# Changing a nanobody at the surface of a Toprim domain-containing protein

An aspartate sat on a helix of our target, a Toprim domain-containing protein, presenting its negative charge right beside a hydrophobic valine. Our binder, a nanobody, faced both kinds of chemistry. Nothing here was tested at the bench: the structures and all effects on binding came from computation.

The target sequence was: MRRNLLITETTMKGKGSQKQARLERLKNEIVDYVATTPGASAADIVAFLSNERKMRNHGLTTRKVGLFIPRYLSEMINFRLDSSTGKRIYHLAS

The starting nanobody was: EVQLVESGGGLVQPGGSLRLSCAASDYPVSLLNVGWYRQAPGKGREFVAAISDGGSTYYADSVKGRFTISRDNSKNTVYLQMNSLRAEDTAVYYCAAVRKGYPLELYWGQGTQVTVSS

Here is the predicted structure of the unmutated complex.
């Protein structure tokens, strides 16, 4: 038994799954927006991705984004709380 | 893995110019989203400018018309041309790069100091 299992697992995780590809697109789109938009809220992310990136079929909501970021992007995106609104304001993690 | 090295910082008078360089190694800069961020003492890190892997450019309102981001793929380098510098531009400037795909990766340079002082 050779190291084909590692190559196969990498391929299954990274290349052959439409579900995985959509997950990686969502990660990339969120990071790109946060990287170029100061003061980004979850509502801003939802509006931009749904309208400008044509991702309405993802069914994004502020709650889904608020759960997605810490689950999948915690090493790349952090937030502070806006003292006046209490909303999370996202920024690149340093 | 991508490595980023900033250079070109220094001391300049108000109204002066500097060009910052962000040299990437071990990965083509044309496949990265690259941005400049700055941090003044006692403040958070703020976005300055970015260039996407497709060549689209983005600027913070505070620098539009004065700063220009560009890329030279033959030198694997992103530049920030800073003109009409002001005291409030004083900060450590960091280069950041995002490699899209699987895995998604974020890289930071070490920073270069820009000081605008009369």
């Amino acid at each position: 038994m050779r190291r084909n299992l590692l190559i196969t697992e990498t391929t299954m995780k990274g290349k052959g799954s439409q579900k995985q590809a959509r997950l990686e697109r969502l990660k990339n789109e969120i990071v790109d927006y946060v990287a170029t938009t100061p003061g980004a809220s979850a509502a801003d992310i939802v509006a931009f991705l749904s309208n400008e990136r044509k991702m309405r079929n993802h069914g994004l909501t502020t709650r889904k984004v608020g759960l997605f970021i810490p689950r999948y992007l915690s090493e790349m995106i952090n937030f502070r709380l806006d003292s006046s609104t209490g909303k999370r304001i996202y920024h690149l993690a340093s | 893995e991508v490595q980023l090295v900033e250079s070109g910082g220094g001391l300049v008078q108000p109204g002066g110019s500097l060009r910052l360089s962000c040299a990437a190694s071990d990965y083509p800069v044309s496949l990265l989203n690259v941005g400049w961020y700055r941090q003044a003492p006692g403040k958070g890190r703020e976005f300055v400018a970015a260039i996407s892997d497709g060549g689209s450019t983005y600027y913070a309102d505070s620098v539009k018309g004065r700063f220009t981001i560009s890329r030279d793929n033959s030198k694997n380098t992103v530049y920030l041309q800073m003109n009409s510098l002001r005291a409030e531009d004083t900060a450590v400037y960091y280069c950041a790069a995002v490699r899209k795909g699987y895995p998604l990766e974020l890289y930071w340079g070490q920073g270069t100091q820009v000081t605008v002082s009369s």

Residue numbers ran sequentially along each chain, without an antibody numbering scheme. That aspartate was the target's Asp32, and it formed a hydrogen bond with binder Asn33 and a salt bridge with binder Lys100. The nanobody's third binding loop, CDR3, lay along the same helix and reached across to target Met76 and Leu92. The framework took part too, with Phe47 against target Thr36, and Tyr37 and Trp108 against target Leu92.

Each mutant was made from, and compared with, the best design up to that point, which we called the parent sequence.

## 1. Phenylalanine in place of Leu104

We began in CDR3, where Leu104 nestled among the target's Lys27, Asn28, Val31 and Met76. Phenylalanine here was predicted to be strongly deleterious. The mutant could not be placed reliably on the target, perhaps because a rigid ring needed more room than this spot offered.

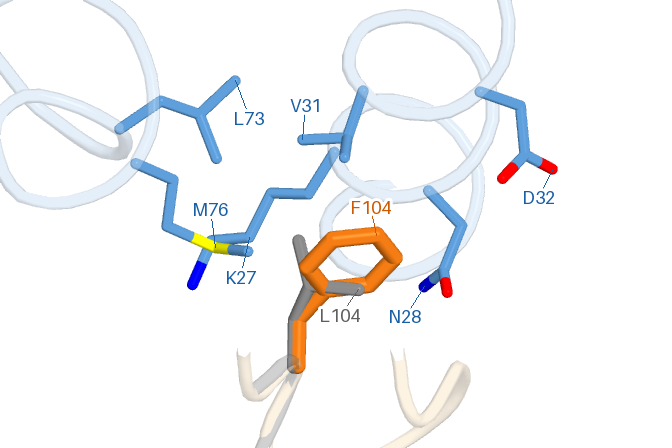
Phenylalanine (orange) in place of Leu104 (gray), overlaid on the parent's pose, with target residues including Lys27, Asn28, Val31 and Met76 in blue. In every panel, a dashed line is a polar contact in that particular model; some don't hold up in repeat predictions, and the text doesn't count them.

## 2. Serine in place of Gly101

Gly101, in the same loop, made a backbone hydrogen bond to target Asn28. The change to serine was predicted to be severely deleterious, and no trustworthy complex emerged. Glycine allows tight approaches and unusual backbone angles, and the loop may have needed either.

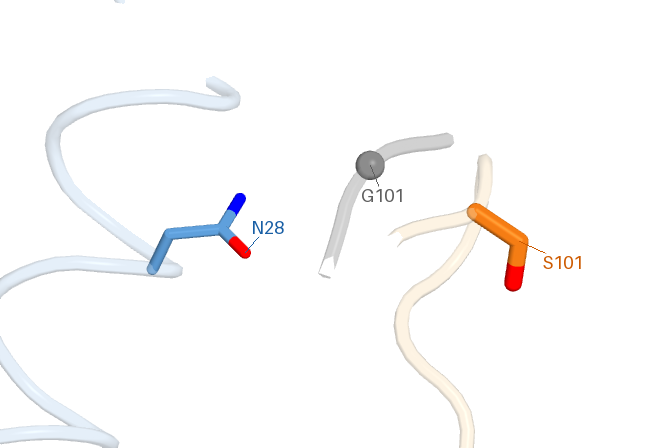
Serine in place of Gly101, overlaid on the parent's pose beside target Asn28.

## 3. Tyrosine in place of Leu104

This mutant put a hydroxyl-bearing ring where leucine had touched target Lys27, Asn28, Val31 and Met76. The predicted effect was highly deleterious, with the binding geometry left uncertain. Both aromatic residues had now fared alike, which suggested that their shared bulk was the trouble.

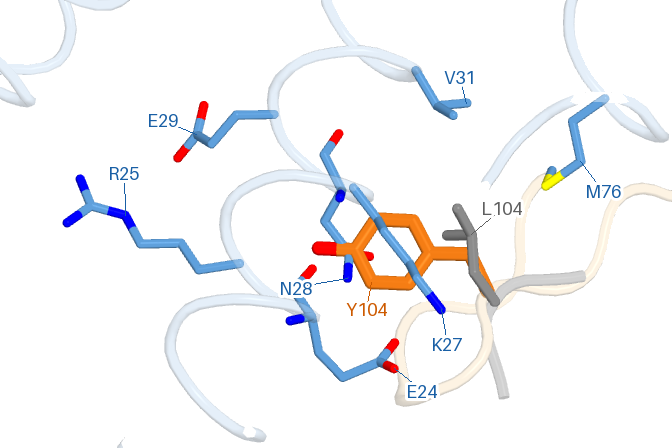
Tyrosine in place of Leu104, superimposed on the parent's pose, with target residues including Lys27, Asn28, Val31 and Met76.

## 4. Valine in place of Leu104

Next, the same leucine, lying between the target's helix and Met76, gave way to a shorter, beta-branched side chain. This was predicted to be strongly beneficial, and the mutant became the parent sequence.

Valine kept the contacts with target Lys27, Asn28, Val31 and Met76. Elsewhere, binder Tyr102 gained contact with target Gln20, while binder Lys100 lost its packing against target Asn28 and its salt bridge to Asp32. Taken with the aromatic mutants, this suggested that a compact side chain let the loop settle more comfortably.

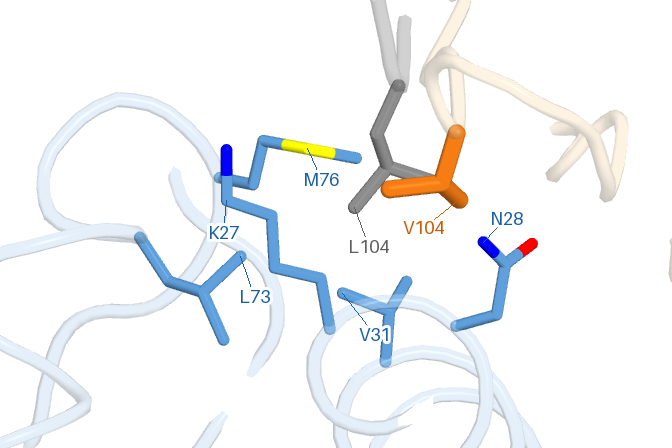
Valine in place of Leu104, with target Lys27, Asn28, Val31, Leu73 and Met76.

## 5. Glutamate in place of Tyr58

Over in CDR2, Tyr58 rested against target Thr36. Glutamate was predicted to be very deleterious. It only grazed the threonine, so the change probably traded a broad packing surface for a charge with no partner.

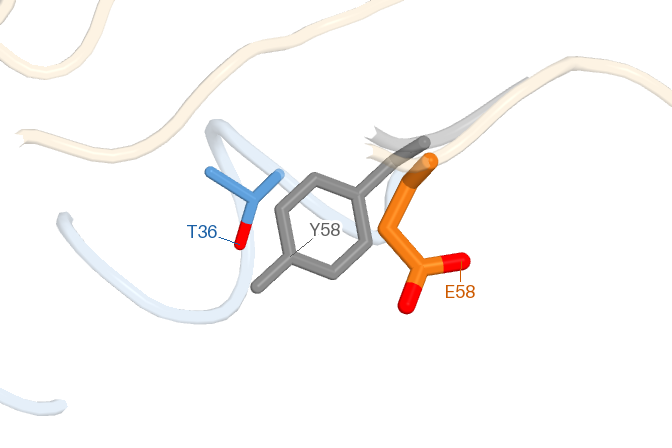
Glutamate in place of Tyr58, with target Thr36.

## 6. Tyrosine in place of Leu106

Leu106, near the end of CDR3, covered the hydrophobic side chains of target Met76 and Leu92. In the prediction, tyrosine was strongly deleterious and left the nanobody without a dependable placement. Its longer, flatter shape and polar tip may have suited this greasy patch poorly.

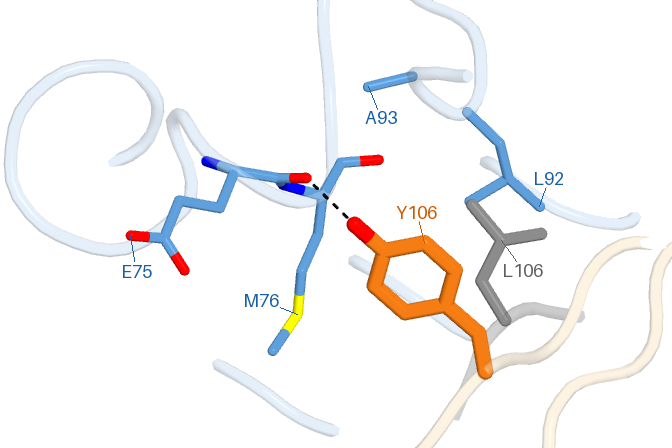
Tyrosine in place of Leu106, with target Glu75, Met76, Leu92 and Ala93.

## 7. Leucine in place of Val98

At the base of CDR3, Val98 lay against target Val31. Lengthening it to leucine was predicted to be deleterious. Leucine reached target Asp32 as well as Val31, but binder Val104 lost its own contact with Val31. The two binder side chains seemed to be competing for space.

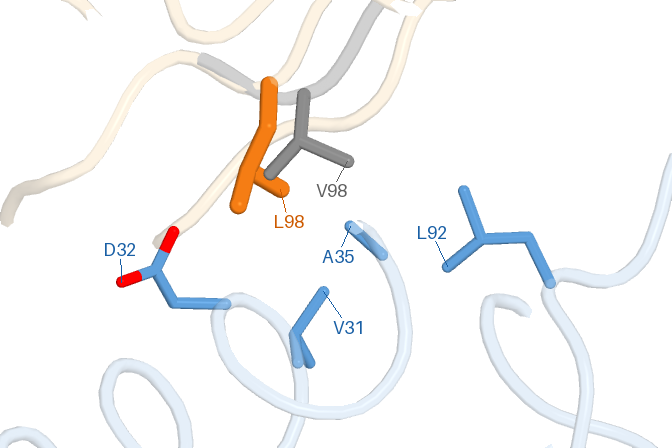
Leucine in place of Val98, with target Val31, Asp32, Ala35 and Leu92.

## 8. Asparagine in place of Ser52, arginine in place of Lys100, lysine in place of Glu105

In the parent sequence, Ser52 of CDR2 had no lasting contact with the target. In CDR3, Lys100 only brushed target Asn28 and Asp32, and Glu105 skimmed target Met76. Together the changes were predicted to be beneficial, and all three were carried forward.

Arg100 packed against target Asn28 and Asp32 and formed salt bridges with Glu29 and Asp32. Binder Asn52 still had no steady partner, and Lys105 remained marginal. The nanobody shifted, and its Ala50 lost contact with target Thr36. Arginine's broad, positive tip can span neighbouring acids, which offered a plausible explanation, but no change was tested alone.

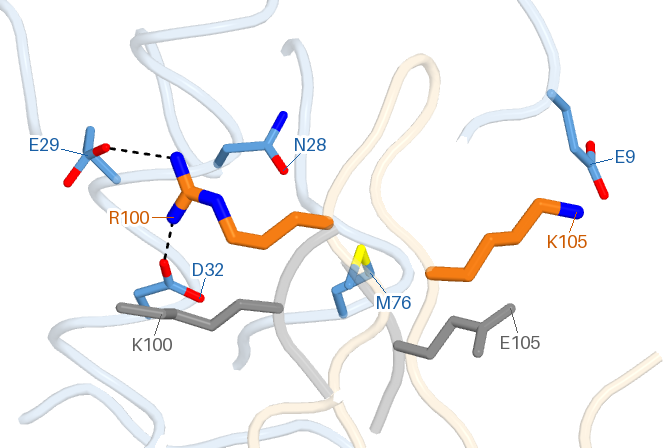
Arginine in place of Lys100 and lysine in place of Glu105, with target Glu9, Asn28, Glu29, Asp32 and Met76.

## 9. Threonine in place of Asn33

Asn33 of CDR1 was hydrogen-bonded to target Asp32. Threonine was predicted to be beneficial, so it entered the parent sequence. The hydrogen bond survived, the nanobody shifted again, and binder Ala50 regained target Thr36. Making the same bond with a shorter side chain may have let the neighbouring surfaces close up.

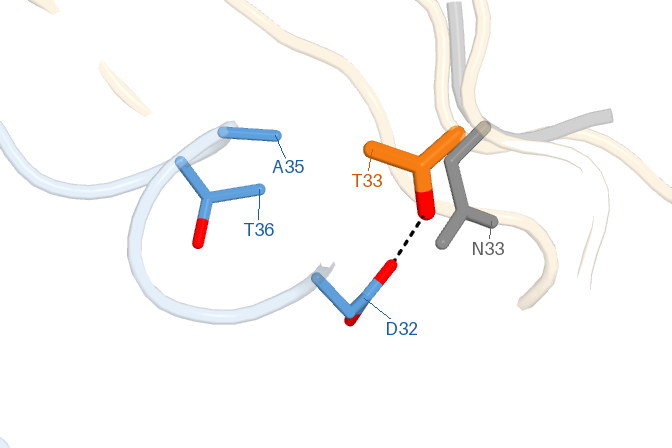
Threonine in place of Asn33, with target Asp32, Ala35 and Thr36.

## 10. Leucine in place of Tyr58

Here the CDR2 ring that leaned on target Thr36 was exchanged for an aliphatic side chain. The predicted effect was deleterious. Leucine made only glancing contact with target Thr36, Thr37 and Pro38. Like glutamate before it, it apparently could not reproduce the ring's reach and flat surface.

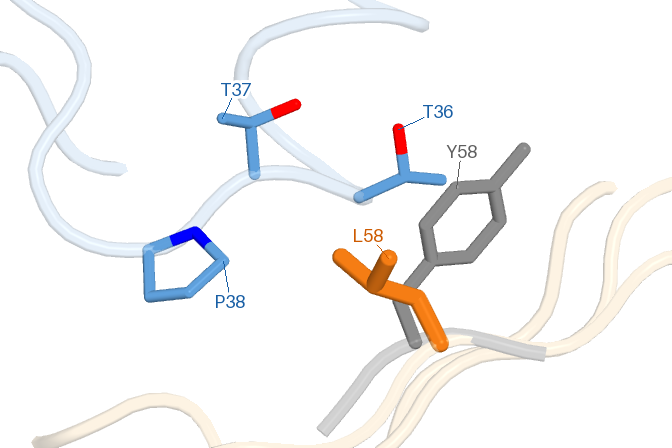
Leucine in place of Tyr58, with target Thr36, Thr37 and Pro38.

## 11. Phenylalanine in place of Tyr102

Tyr102 of CDR3 lay against target Gln20 and Glu24. Removing its hydroxyl was predicted to be neutral, and the parent sequence stood. Phenylalanine kept the Glu24 contact and let go of Gln20, which implied that the latter contributed little.

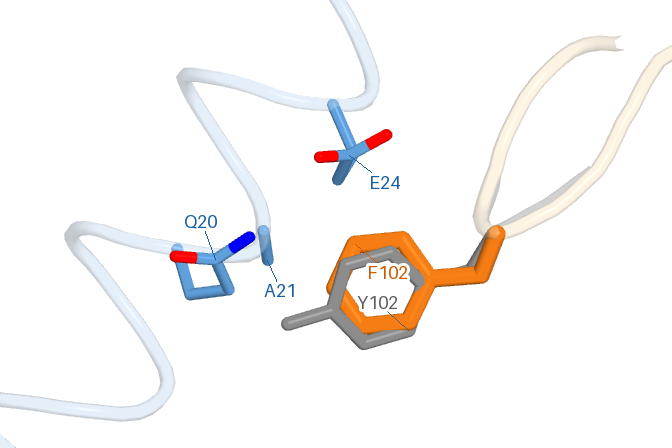
Phenylalanine in place of Tyr102, with target Gln20, Ala21 and Glu24.

## 12. Serine in place of Asp53

Asp53 sat in CDR2 with no consistent partner on the target. Serine came out neutral in the prediction and was not kept. It found no partner either, so the lost negative charge probably mattered little.

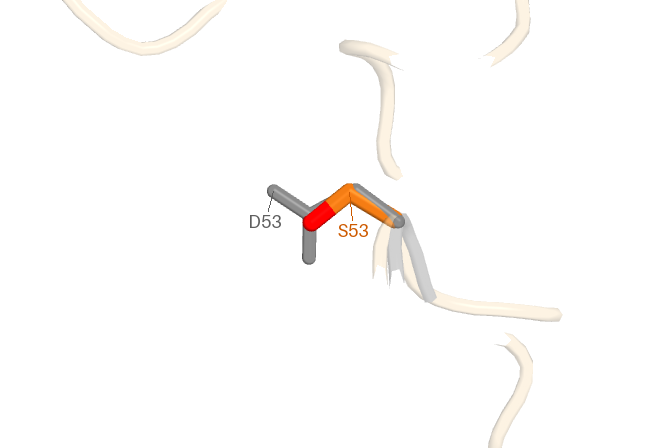
Serine in place of Asp53, with no target residue near enough to draw.

## 13. Glutamate in place of Gly54

Next door, binder Gly54 also lacked steady contact with the target. Glutamate was predicted to be neutral, and glycine stayed. The new side chain did not engage the target, presumably leaving room for both its bulk and its charge.

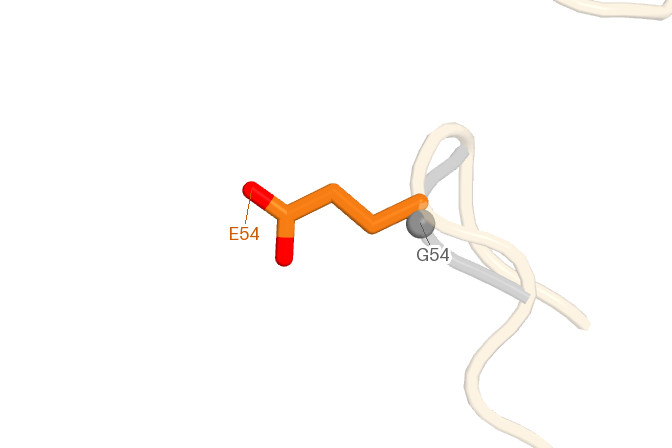
Glutamate in place of Gly54, with no target residue close enough to appear.

## 14. Glutamate in place of Gly54, asparagine in place of Ser56, phenylalanine in place of Tyr102

Of these binder residues, only Tyr102 had steady partners, target Gln20 and Glu24. The combination was predicted to be neutral and was not adopted. Both CDR2 positions remained unengaged, and Phe102 again held only target Glu24, in keeping with the earlier single changes.

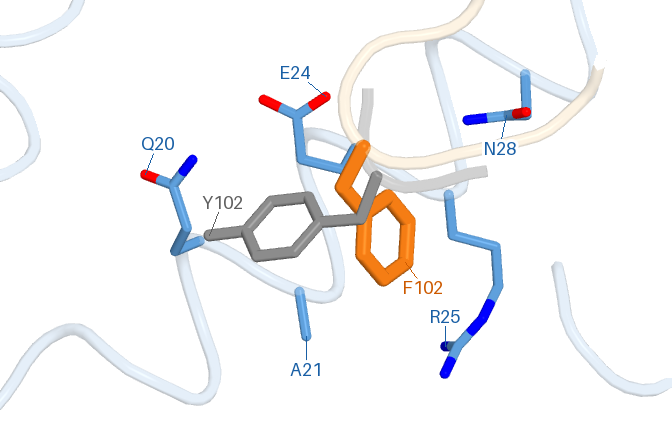
Phenylalanine in place of Tyr102 in the combined mutant, with target Gln20, Ala21, Glu24, Arg25 and Asn28.

## 15. Asparagine in place of Thr33, lysine in place of Arg100, leucine in place of Pro103

Binder Thr33 was hydrogen-bonded to target Asp32, while Arg100 lay against target Asn28 and bridged Glu29 and Asp32. Pro103 of CDR3 scarcely reached target Glu24. This mutant was predicted to be severely deleterious, and it had no reliable binding arrangement.

Two changes undid earlier substitutions, and the third removed a proline that may have braced the loop. Asn33 and Lys100 had coexisted in earlier parent sequences, which cast some suspicion on Leu103, but the effects could not be separated.

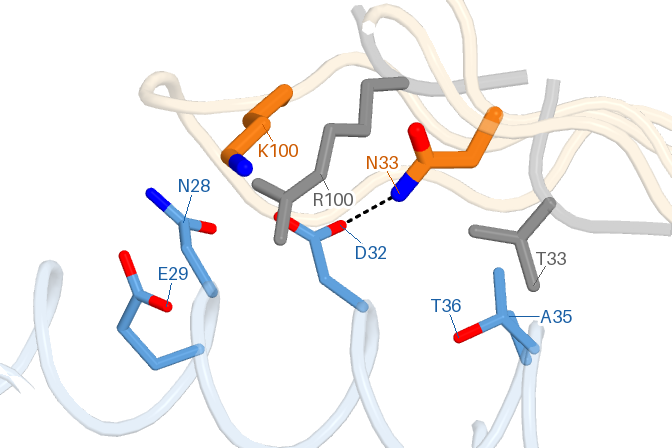
Lysine in place of Arg100 and asparagine in place of Thr33, with target Asn28, Glu29, Asp32, Ala35 and Thr36.

## 16. Asparagine in place of Ser56

Ser56 of CDR2, which made no persistent target contact, was now changed alone. The predicted effect was neutral, leaving the parent sequence as it was. Asparagine was equally unengaged, as one would expect outside the working interface.

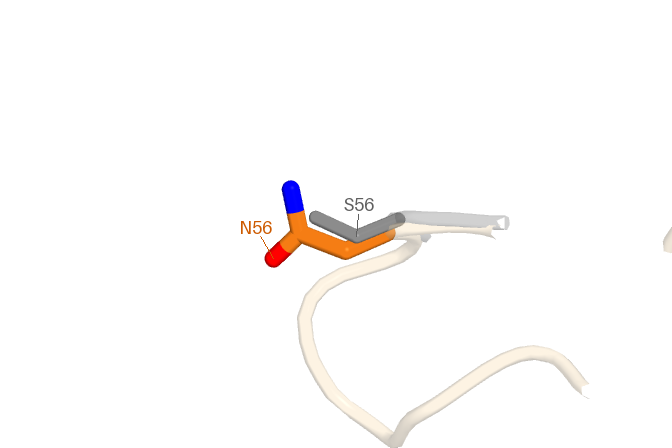
Asparagine in place of Ser56, with no target residue within drawing range.

## 17. Aspartate in place of Tyr102

We returned to the CDR3 ring that covered target Gln20 and Glu24. Aspartate was predicted to be strongly deleterious. It held no stable contact, and the nanobody moved on the target. Since phenylalanine had been tolerated, losing the ring was a likely cause, perhaps compounded by repulsion from target Glu24.

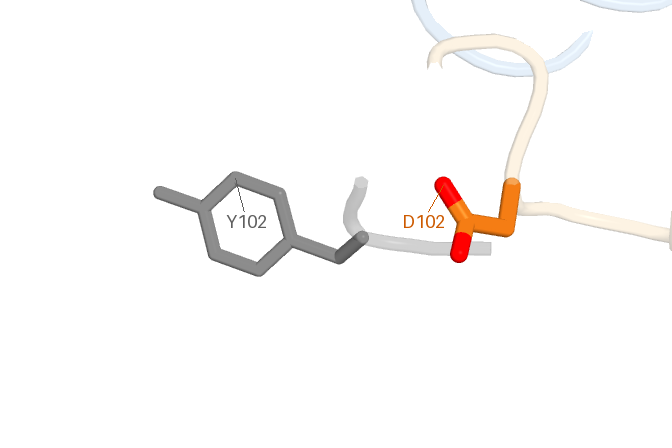
Aspartate in place of Tyr102, with the parent laid onto the new pose and no target residue near enough to draw.

## 18. Phenylalanine in place of Val98

Binder Val98 shared target Val31 with binder Val104. For phenylalanine, the prediction was highly deleterious. The ring spread over target Asn28, Val31 and Asp32, while Val104 lost its hold on Val31, just as with leucine. The larger side chain probably touched more of the helix by crowding its neighbour out.

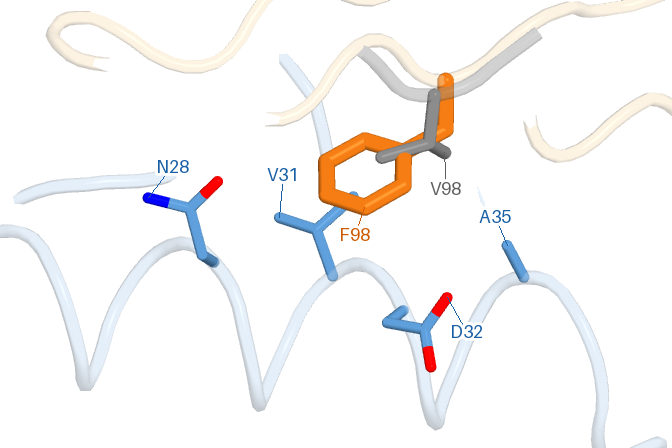
Phenylalanine in place of Val98, with target Asn28, Val31, Asp32 and Ala35.

## The resulting design and its lessons

The best design overall was mutant 9, which carried Thr33, Asn52, Arg100, Val104 and Lys105. Relative to the start, these changes together were predicted to be strongly beneficial.

Its sequence was: EVQLVESGGGLVQPGGSLRLSCAASDYPVSLLTVGWYRQAPGKGREFVAAINDGGSTYYADSVKGRFTISRDNSKNTVYLQMNSLRAEDTAVYYCAAVRRGYPVKLYWGQGTQVTVSS

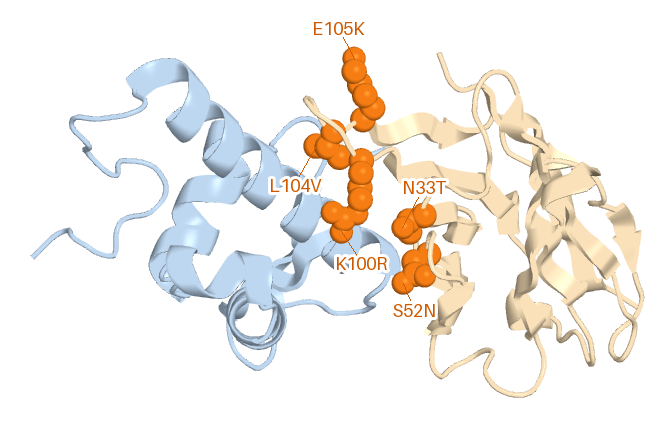
The whole final complex, with the target pale blue, the binder pale orange and the side chains that differ from the start as orange spheres.

So what did this target want? Around its Val31, the predictions favored compact hydrophobic residues, with valine at binder positions 98 and 104, and leucine at 106 covering target Met76 and Leu92. At the target's acidic Glu29 and Asp32, they favored a short hydrogen-bond donor at binder position 33 and probably arginine at 100, though that change was never isolated.

Rings were favored at binder position 58, against target Thr36, and at 102, against target Glu24. Framework Tyr37, Phe47 and Trp108 also carried contacts but were never varied, while binder positions 53, 54 and 56 tolerated the changes tried.

The predictions argued against enlarging binder position 98, putting rings at 104 or tyrosine at 106, giving Gly101 a side chain, or replacing the rings at 58 and 102, above all with acids.